Mutating a Nanobody Against the UPF0102 Protein BGP75_09550

The target was BGP75_09550, a UPF0102 family protein from Oceanospirillales, and the binder was a 119-residue nanobody.

Target sequence: MSRQHGNAIEQQALDYLSRQGLKLVTRNFNTKMGEIDLIMQDGKTLVFVEVRYRKSPLFGNSAESVTWRKQKKLTLTAEFFLQRNSQMQNYPCRFDVIACSPGKNTADINWIKNAFQP

Starting nanobody: EVQLVESGGGLVQPGGSLRLSCAASGRTFSDYSMGWFRQAPGQEREFVALILRDGSVIDYSDSAKGRFTISRDNAKNTVYLQMNSLKPEDTGVYFCAANTLLGGRKRYWGQGTQVTVSS

Computed backbone of the complex, before any changes:
């Protein structure tokens, strides 16, 4: 997926979540060990979002599952974020996936809340 | 639950060194990412240093870079902050913090240890 295509897909995921009432905290949060595509706030809950794109649906719907290795990296990156941002130290947290696939005019979006629990 | 006890604070002259320790009691110290924060009188508590629970990432505030070193010893359930080249602006109460997302969000603070840097 090209960088411009990936940016467009991420923007569509952000726009979708914003329409659902979530507020953006930051995007493309990077550490040495990993990155989180979107950090959103759903009320007082911090939502760490992985955005995925598949050209077509595949067996086992891998866009909905996050590998153990990726879960570990996302969890550590989220812990880094929380340590640096002490004002959010008491917020509940969850990990969501936005699974995108080709659609008519924009991507079809499948929002998977609590995609995994660390 | 985890209890954190800081030690090693004291009075030191500018340019001096101190080593802070944070001893953790309770289960599963290795499940927690650890950090150091400080608070000067009349100011908000500020980030100083962090070390992730697996040791993969260490980070520092701009004021700590090059002078402070965070480390952890999971066998002793302890995190350390080596502070060198101390300045009067480093004066404050230093707090240890433990954080994990494993099994739900958990965060704990120690009661702090005083560091005073004065000539």

The site centred on the target helix carrying T75, L76, A78, E79, F80, L82, Q83 and R84. Around it lay strand residues C93 and F95 and loop residues including K32, M33, S86, Q89 and P118. Numbering runs sequentially along each chain, not by an antibody scheme.

All structures and effects described here are plausible but untested computational predictions. Every mutation was made in the nanobody, and each mutant was compared with the template, the best design up to that point.

The CDR2 mutation R53->L was predicted to be strongly affinity-reducing. Arginine had lain against target L76 and formed a salt bridge with E79, whereas the mutant had no reliable binding pose. A purely hydrophobic side chain may have been a poor neighbour for that acid.

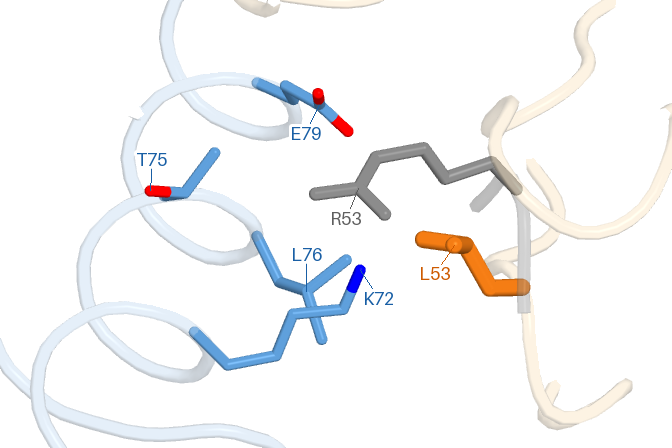
R53->L near target T75, L76 and E79, with the old side chain gray, the new one orange and target residues blue. These views use one predicted model apiece and draw its polar contacts as dashes; the text goes by what most predictions agree on, which may be fewer bonds.

In silico, the affinity of the D59->H, L102->F mutant declined relative to the template. Histidine touched target L76 and F80 but lacked the aspartate's salt bridge to R84. In CDR3, phenylalanine gave up the leucine's contact with target P118 and only grazed N114 and Q117. The pose also changed, and either mutation could have been responsible.

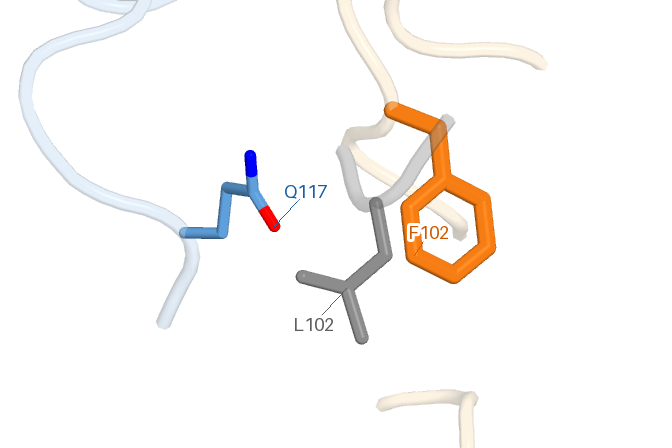
L102->F near target Q117, with the old binder laid onto the new pose.

For R105->W, the computed verdict was strongly destabilizing for binding. This CDR3 arginine had rested against target L82 and Q89 and hydrogen-bonded to the backbone of M88, Q89 and Y91. No dependable pose emerged with tryptophan, whose broad, rigid ring may not have fitted beside that loop.

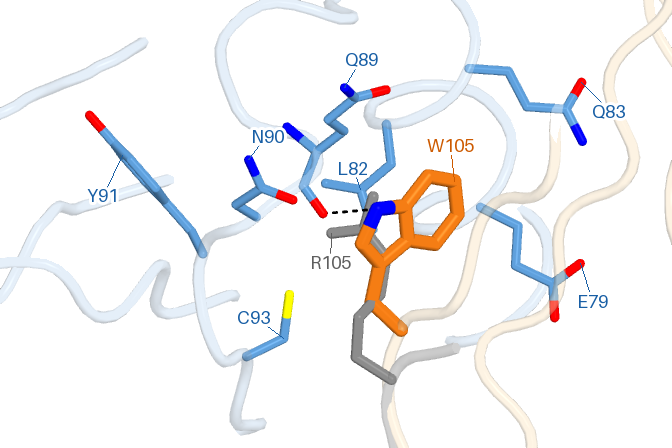
R105->W among target L82, Q89, N90 and Y91.

L101->F was classed as severely affinity-reducing in the model. Leucine had nestled between helix and strand, touching target T75, A78, E79, L82, C93 and F95, while its backbone hydrogen-bonded to E79. The mutant could not be placed with confidence, suggesting that this largely hydrophobic pocket was sensitive to size and shape.

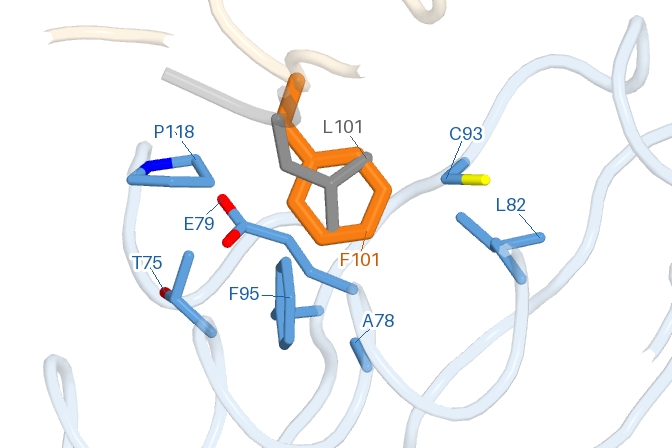
L101->F among target A78, L82, C93 and F95.

With L52->R and L101->W together, predicted affinity fell far below the template's, and no convincing pose remained. Arginine brought a charge to a position that had touched hydrophobic target L76 and F80, and tryptophan demanded still more room in the pocket. Either could have been enough.

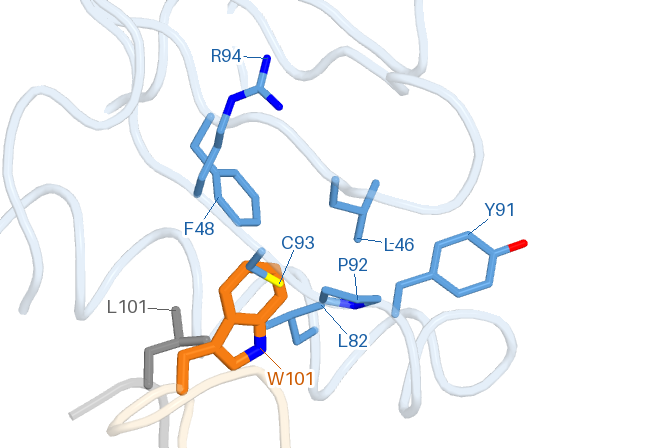
L101->W near target L82, Y91 and C93, with the mutant laid onto the earlier pose.

The pair G35->Q and R105->K was judged highly destabilizing for binding in the model, which found no trustworthy pose. Glycine had only brushed target Q83, and glutamine may have crowded that spot. Lysine kept the arginine's charge but not its forked hydrogen-bonding group. The two effects could not be separated.

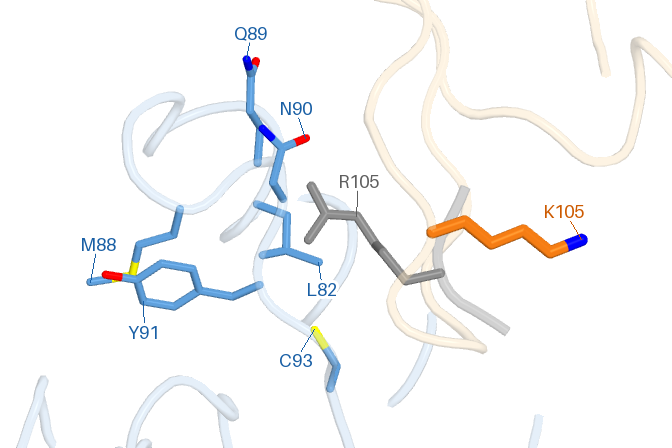
R105->K near target M88, Q89 and Y91, with the mutant laid onto the earlier pose.

S56->T with V57->Y was predicted to be affinity-reducing. Threonine largely lost the serine's contact with target M33, while tyrosine kept the valine's contacts with M33 and F80 and added T31 and K32. The wider reach brought no net benefit, and the contacts did not clearly explain the decline.

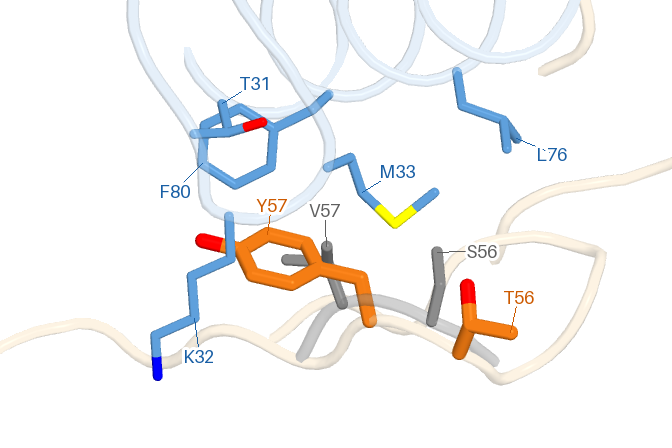
V57->Y and S56->T beside target T31, K32, M33 and F80.

In silico, the S33->T, L52->I mutant's affinity improved over the template. In CDR1, threonine kept the serine's hydrogen bond to target E79 and leaned against Q83 in place of a backbone hydrogen bond. Isoleucine stayed on target F80 but exchanged L76 for M33. Elsewhere, nanobody F37 and A97 engaged Q83, and N99 switched from Q83 to the E79 backbone. The two branched side chains may have seated the helix better, though neither was tested alone. Both entered the template.

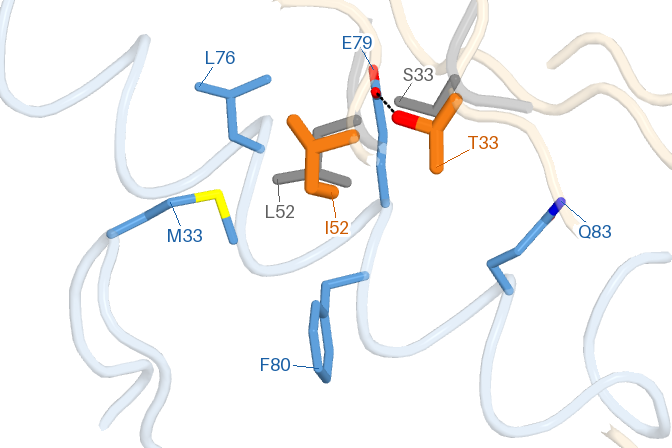
L52->I and S33->T near target M33, E79, F80 and Q83.

For L50->S with I52->F, the modelled verdict was sharply destabilizing for binding, with no credible pose. Leucine had covered target F80, Q83 and R84, and isoleucine M33 and F80. Shrinking one and enlarging the other probably spoiled the hydrophobic fit around F80.

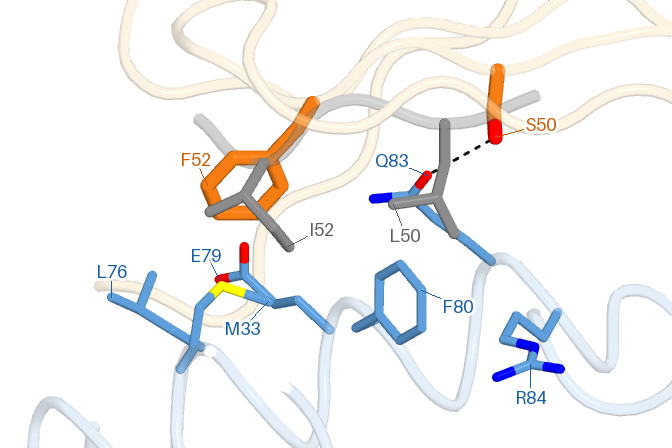
I52->F and L50->S around target M33, F80, Q83 and R84.

T33->V with A98->W was predicted to be strongly affinity-reducing and likewise gave no reliable pose. Valine resembles threonine in shape but lacks the hydroxyl to bond with target E79. Tryptophan added great bulk where alanine had just reached Q83. Either change might account for the loss.

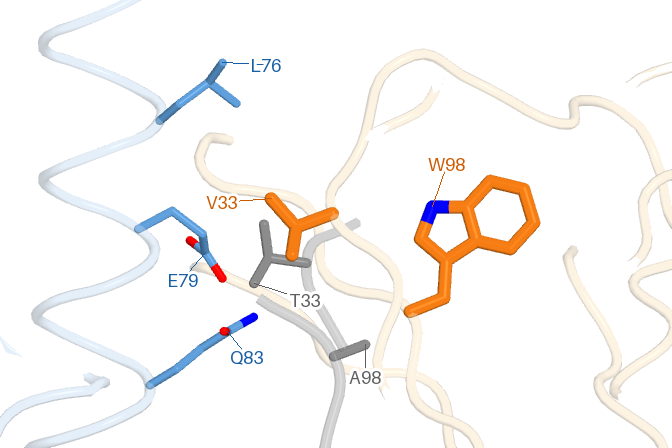
T33->V and A98->W near target L76, E79 and Q83.

On mutation of N99->V, computed affinity rose above the template's. Asparagine had hydrogen-bonded to the backbone of target E79, whereas valine lay against Q83. Nanobody T33 now pressed against E79 and regained the backbone hydrogen bond to Q83. A compact nonpolar group evidently suited this spot, perhaps because even polar target side chains have hydrocarbon stems to cover. V99 was carried forward.

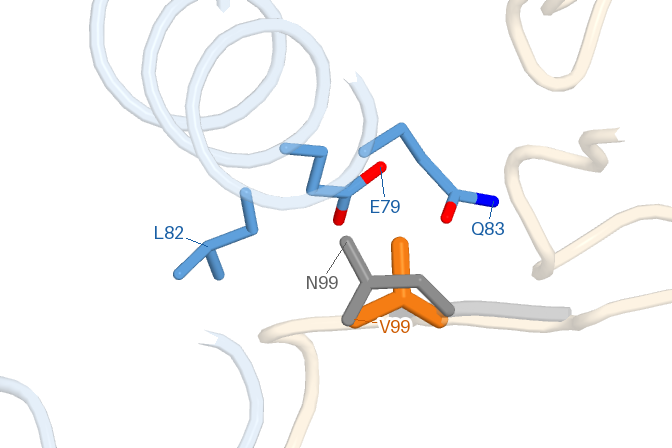
N99->V beside target E79, L82 and Q83.

T100->S with L101->F was rated severely destabilizing for binding in the model. Serine, like threonine, scarcely reached target E79. Phenylalanine occupied the pocket this time and added contacts with T75 and P118, but nanobody L102 lost its hold on P118, and G103 lost its backbone hydrogen bond to that residue. Since L101->F had also fared poorly alone, the ring was the likelier cause, perhaps by displacing the neighbouring loop residues.

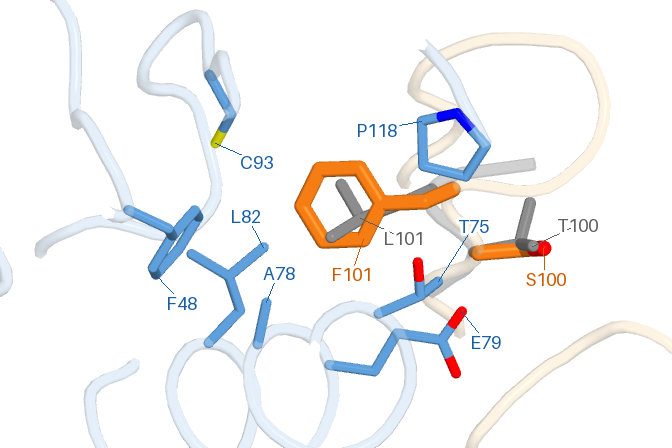
L101->F and T100->S near target E79, L82, C93 and P118.

R105->L with R107->F was predicted to be affinity-enhancing. R105 had been hydrogen-bonding to the backbone of target Q89 and Y91, and R107 to Q83 and Q89. In their place, leucine rested on Q89 and phenylalanine spread across L82, S86 and Q89, while nanobody V99 gained contacts with E79 and L82. Nonpolar coverage apparently outweighed the lost hydrogen bonds, so neither arginine was indispensable. Both mutations joined the template.

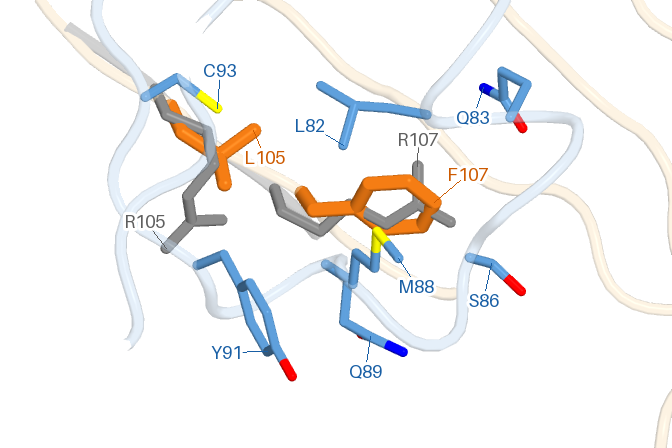
R105->L and R107->F beside target L82, S86 and Q89.

In silico, the L101->D mutant's affinity dropped far below the template's, and its pose could not be resolved. Aspartate would have buried a negative charge among target A78, L82, C93 and F95, close to acidic E79, which probably made it unsuitable despite its modest size.

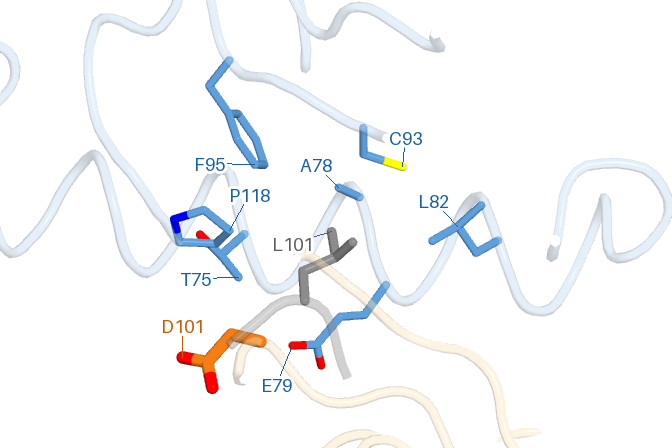
L101->D among target A78, E79, L82, C93 and F95.

For D54->P with F107->R, the computed verdict was destabilizing for binding. Proline touched target L76, where aspartate had made no lasting contact. The restored arginine hydrogen-bonded to Q83 and the L82 backbone but no longer covered L82 and S86, and nanobody T33 and V99 lost their packing against E79. This was consistent with a preference for a large ring at 107, although proline may have contributed.

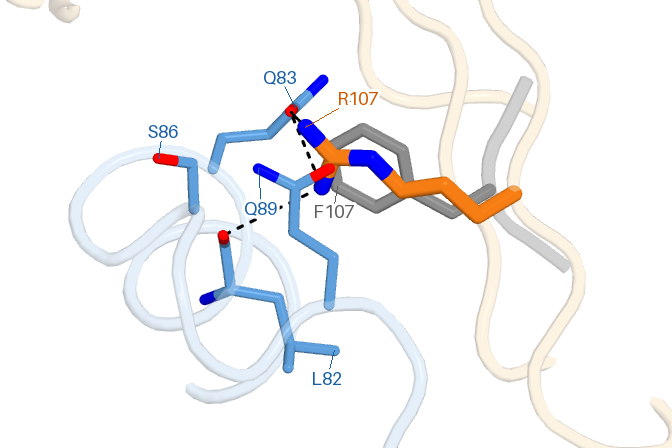
F107->R beside target L82, Q83, S86 and Q89.

D59->Q with F107->H was classed as strongly affinity-reducing in the model. Glutamine still touched target F80, but the salt bridge to R84 became a neutral hydrogen bond. Histidine, smaller and more polar than phenylalanine, bonded to Q89 but left L82 and S86. Both changes plausibly weakened the interface.

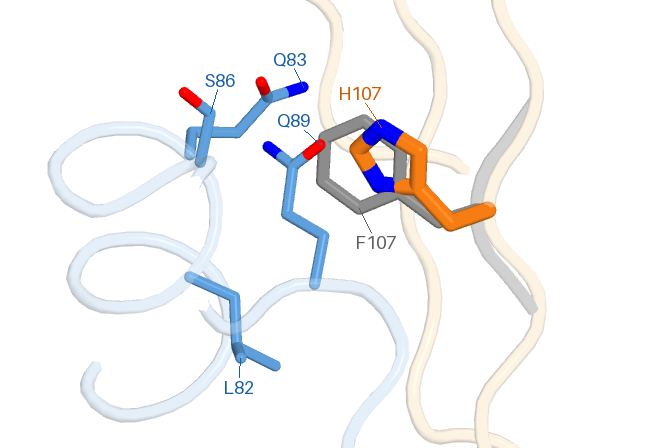
F107->H beside target L82, Q83, S86 and Q89.

With L105->V and F107->W, predicted affinity was on par with the template's. Valine contacted target P92 and C93 instead of Q89, and tryptophan kept all the phenylalanine's partners while adding Q83. A small aliphatic residue paired with a large aromatic one again seemed acceptable, but the template was retained.

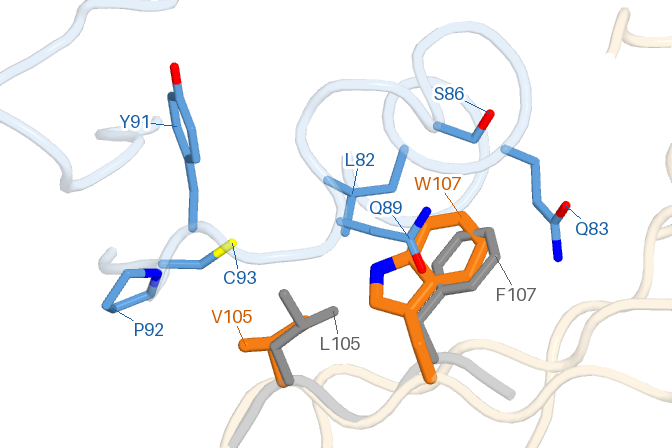
F107->W and L105->V near target L82, Q89, P92 and C93.

R53->N was judged neutral for binding in the model, and the template stayed unchanged. Asparagine gave up the salt bridge to target E79 and only skimmed L76. The bridge thus appeared dispensable here. The earlier result with leucine may have reflected a need for polarity, or a starting design less tolerant of change.

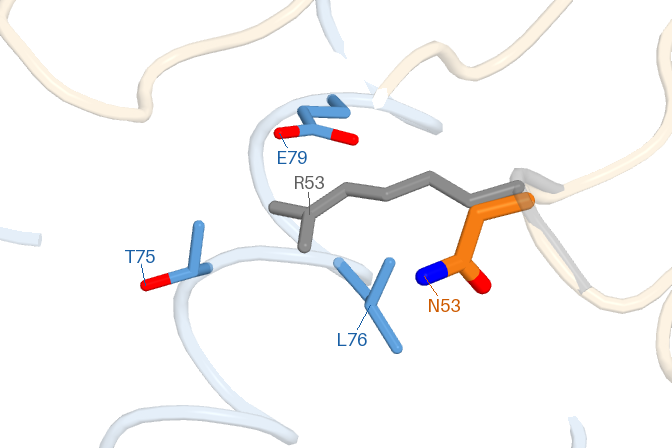
R53->N near target T75, L76 and E79.

L50->R was predicted to be severely affinity-reducing, leaving no dependable pose. Leucine had sat against target F80, Q83 and R84. Arginine probably crowded that surface and brought a positive charge too close to R84.

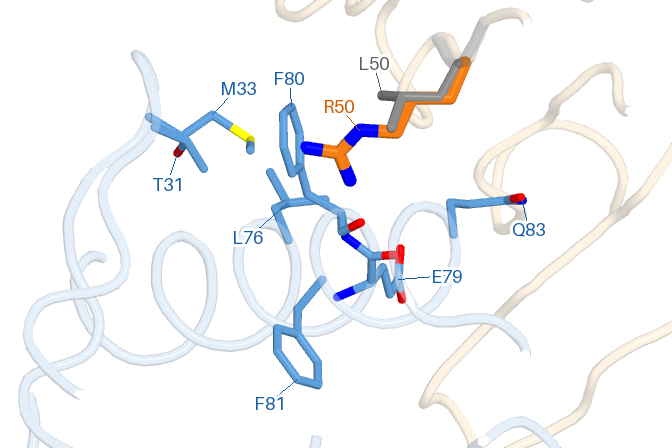
L50->R near target E79, F80 and Q83, with the mutant laid onto the earlier pose.

The best design overall carried S33->T, L52->I, N99->V, R105->L and R107->F. Its predicted binding was far better than the starting nanobody's, and its interface was modelled with confidence.

Final nanobody: EVQLVESGGGLVQPGGSLRLSCAASGRTFSDYTMGWFRQAPGQEREFVALIIRDGSVIDYSDSAKGRFTISRDNAKNTVYLQMNSLKPEDTGVYFCAAVTLLGGLKFYWGQGTQVTVSS

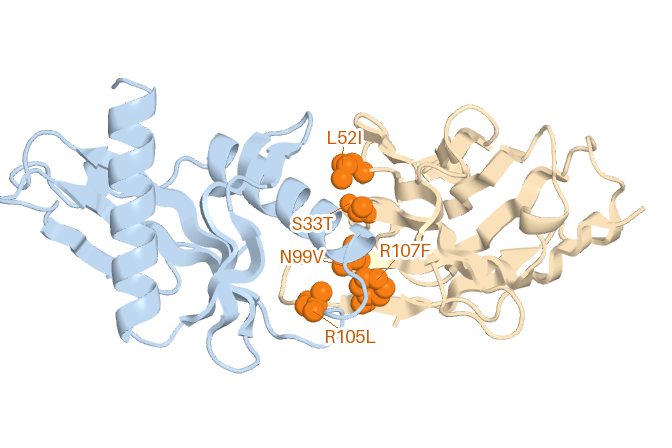
The final complex, with the target pale blue, the nanobody pale orange and side chains that differ from the start shown as orange spheres.

For this target, the predictions favored closely fitted hydrophobic side chains along the helix. They favored leucine at nanobody position 101 for the pocket of target A78, L82, C93 and F95, with L102 and G103 holding target P118. Around target F80 and M33 they favored aliphatic L50, I52 and V57, and beside target Q83 a compact V99. Toward target L82, S86 and Q89, the preferred combination was leucine or valine at 105 with phenylalanine or tryptophan at 107.

Among polar contacts, the favored designs kept a hydroxyl at nanobody position 33 for target E79 and aspartate at 59 for target R84, although neither was tested in isolation. Position 53 accepted arginine or asparagine. The predictions disfavored aromatic or acidic residues at 101, arginine at 50, leucine at 53 and tryptophan at 105. With less certainty, because the mutations came in pairs, they also disfavored added bulk at 35, 52, 57, 98 and 102, and polar replacements at 107.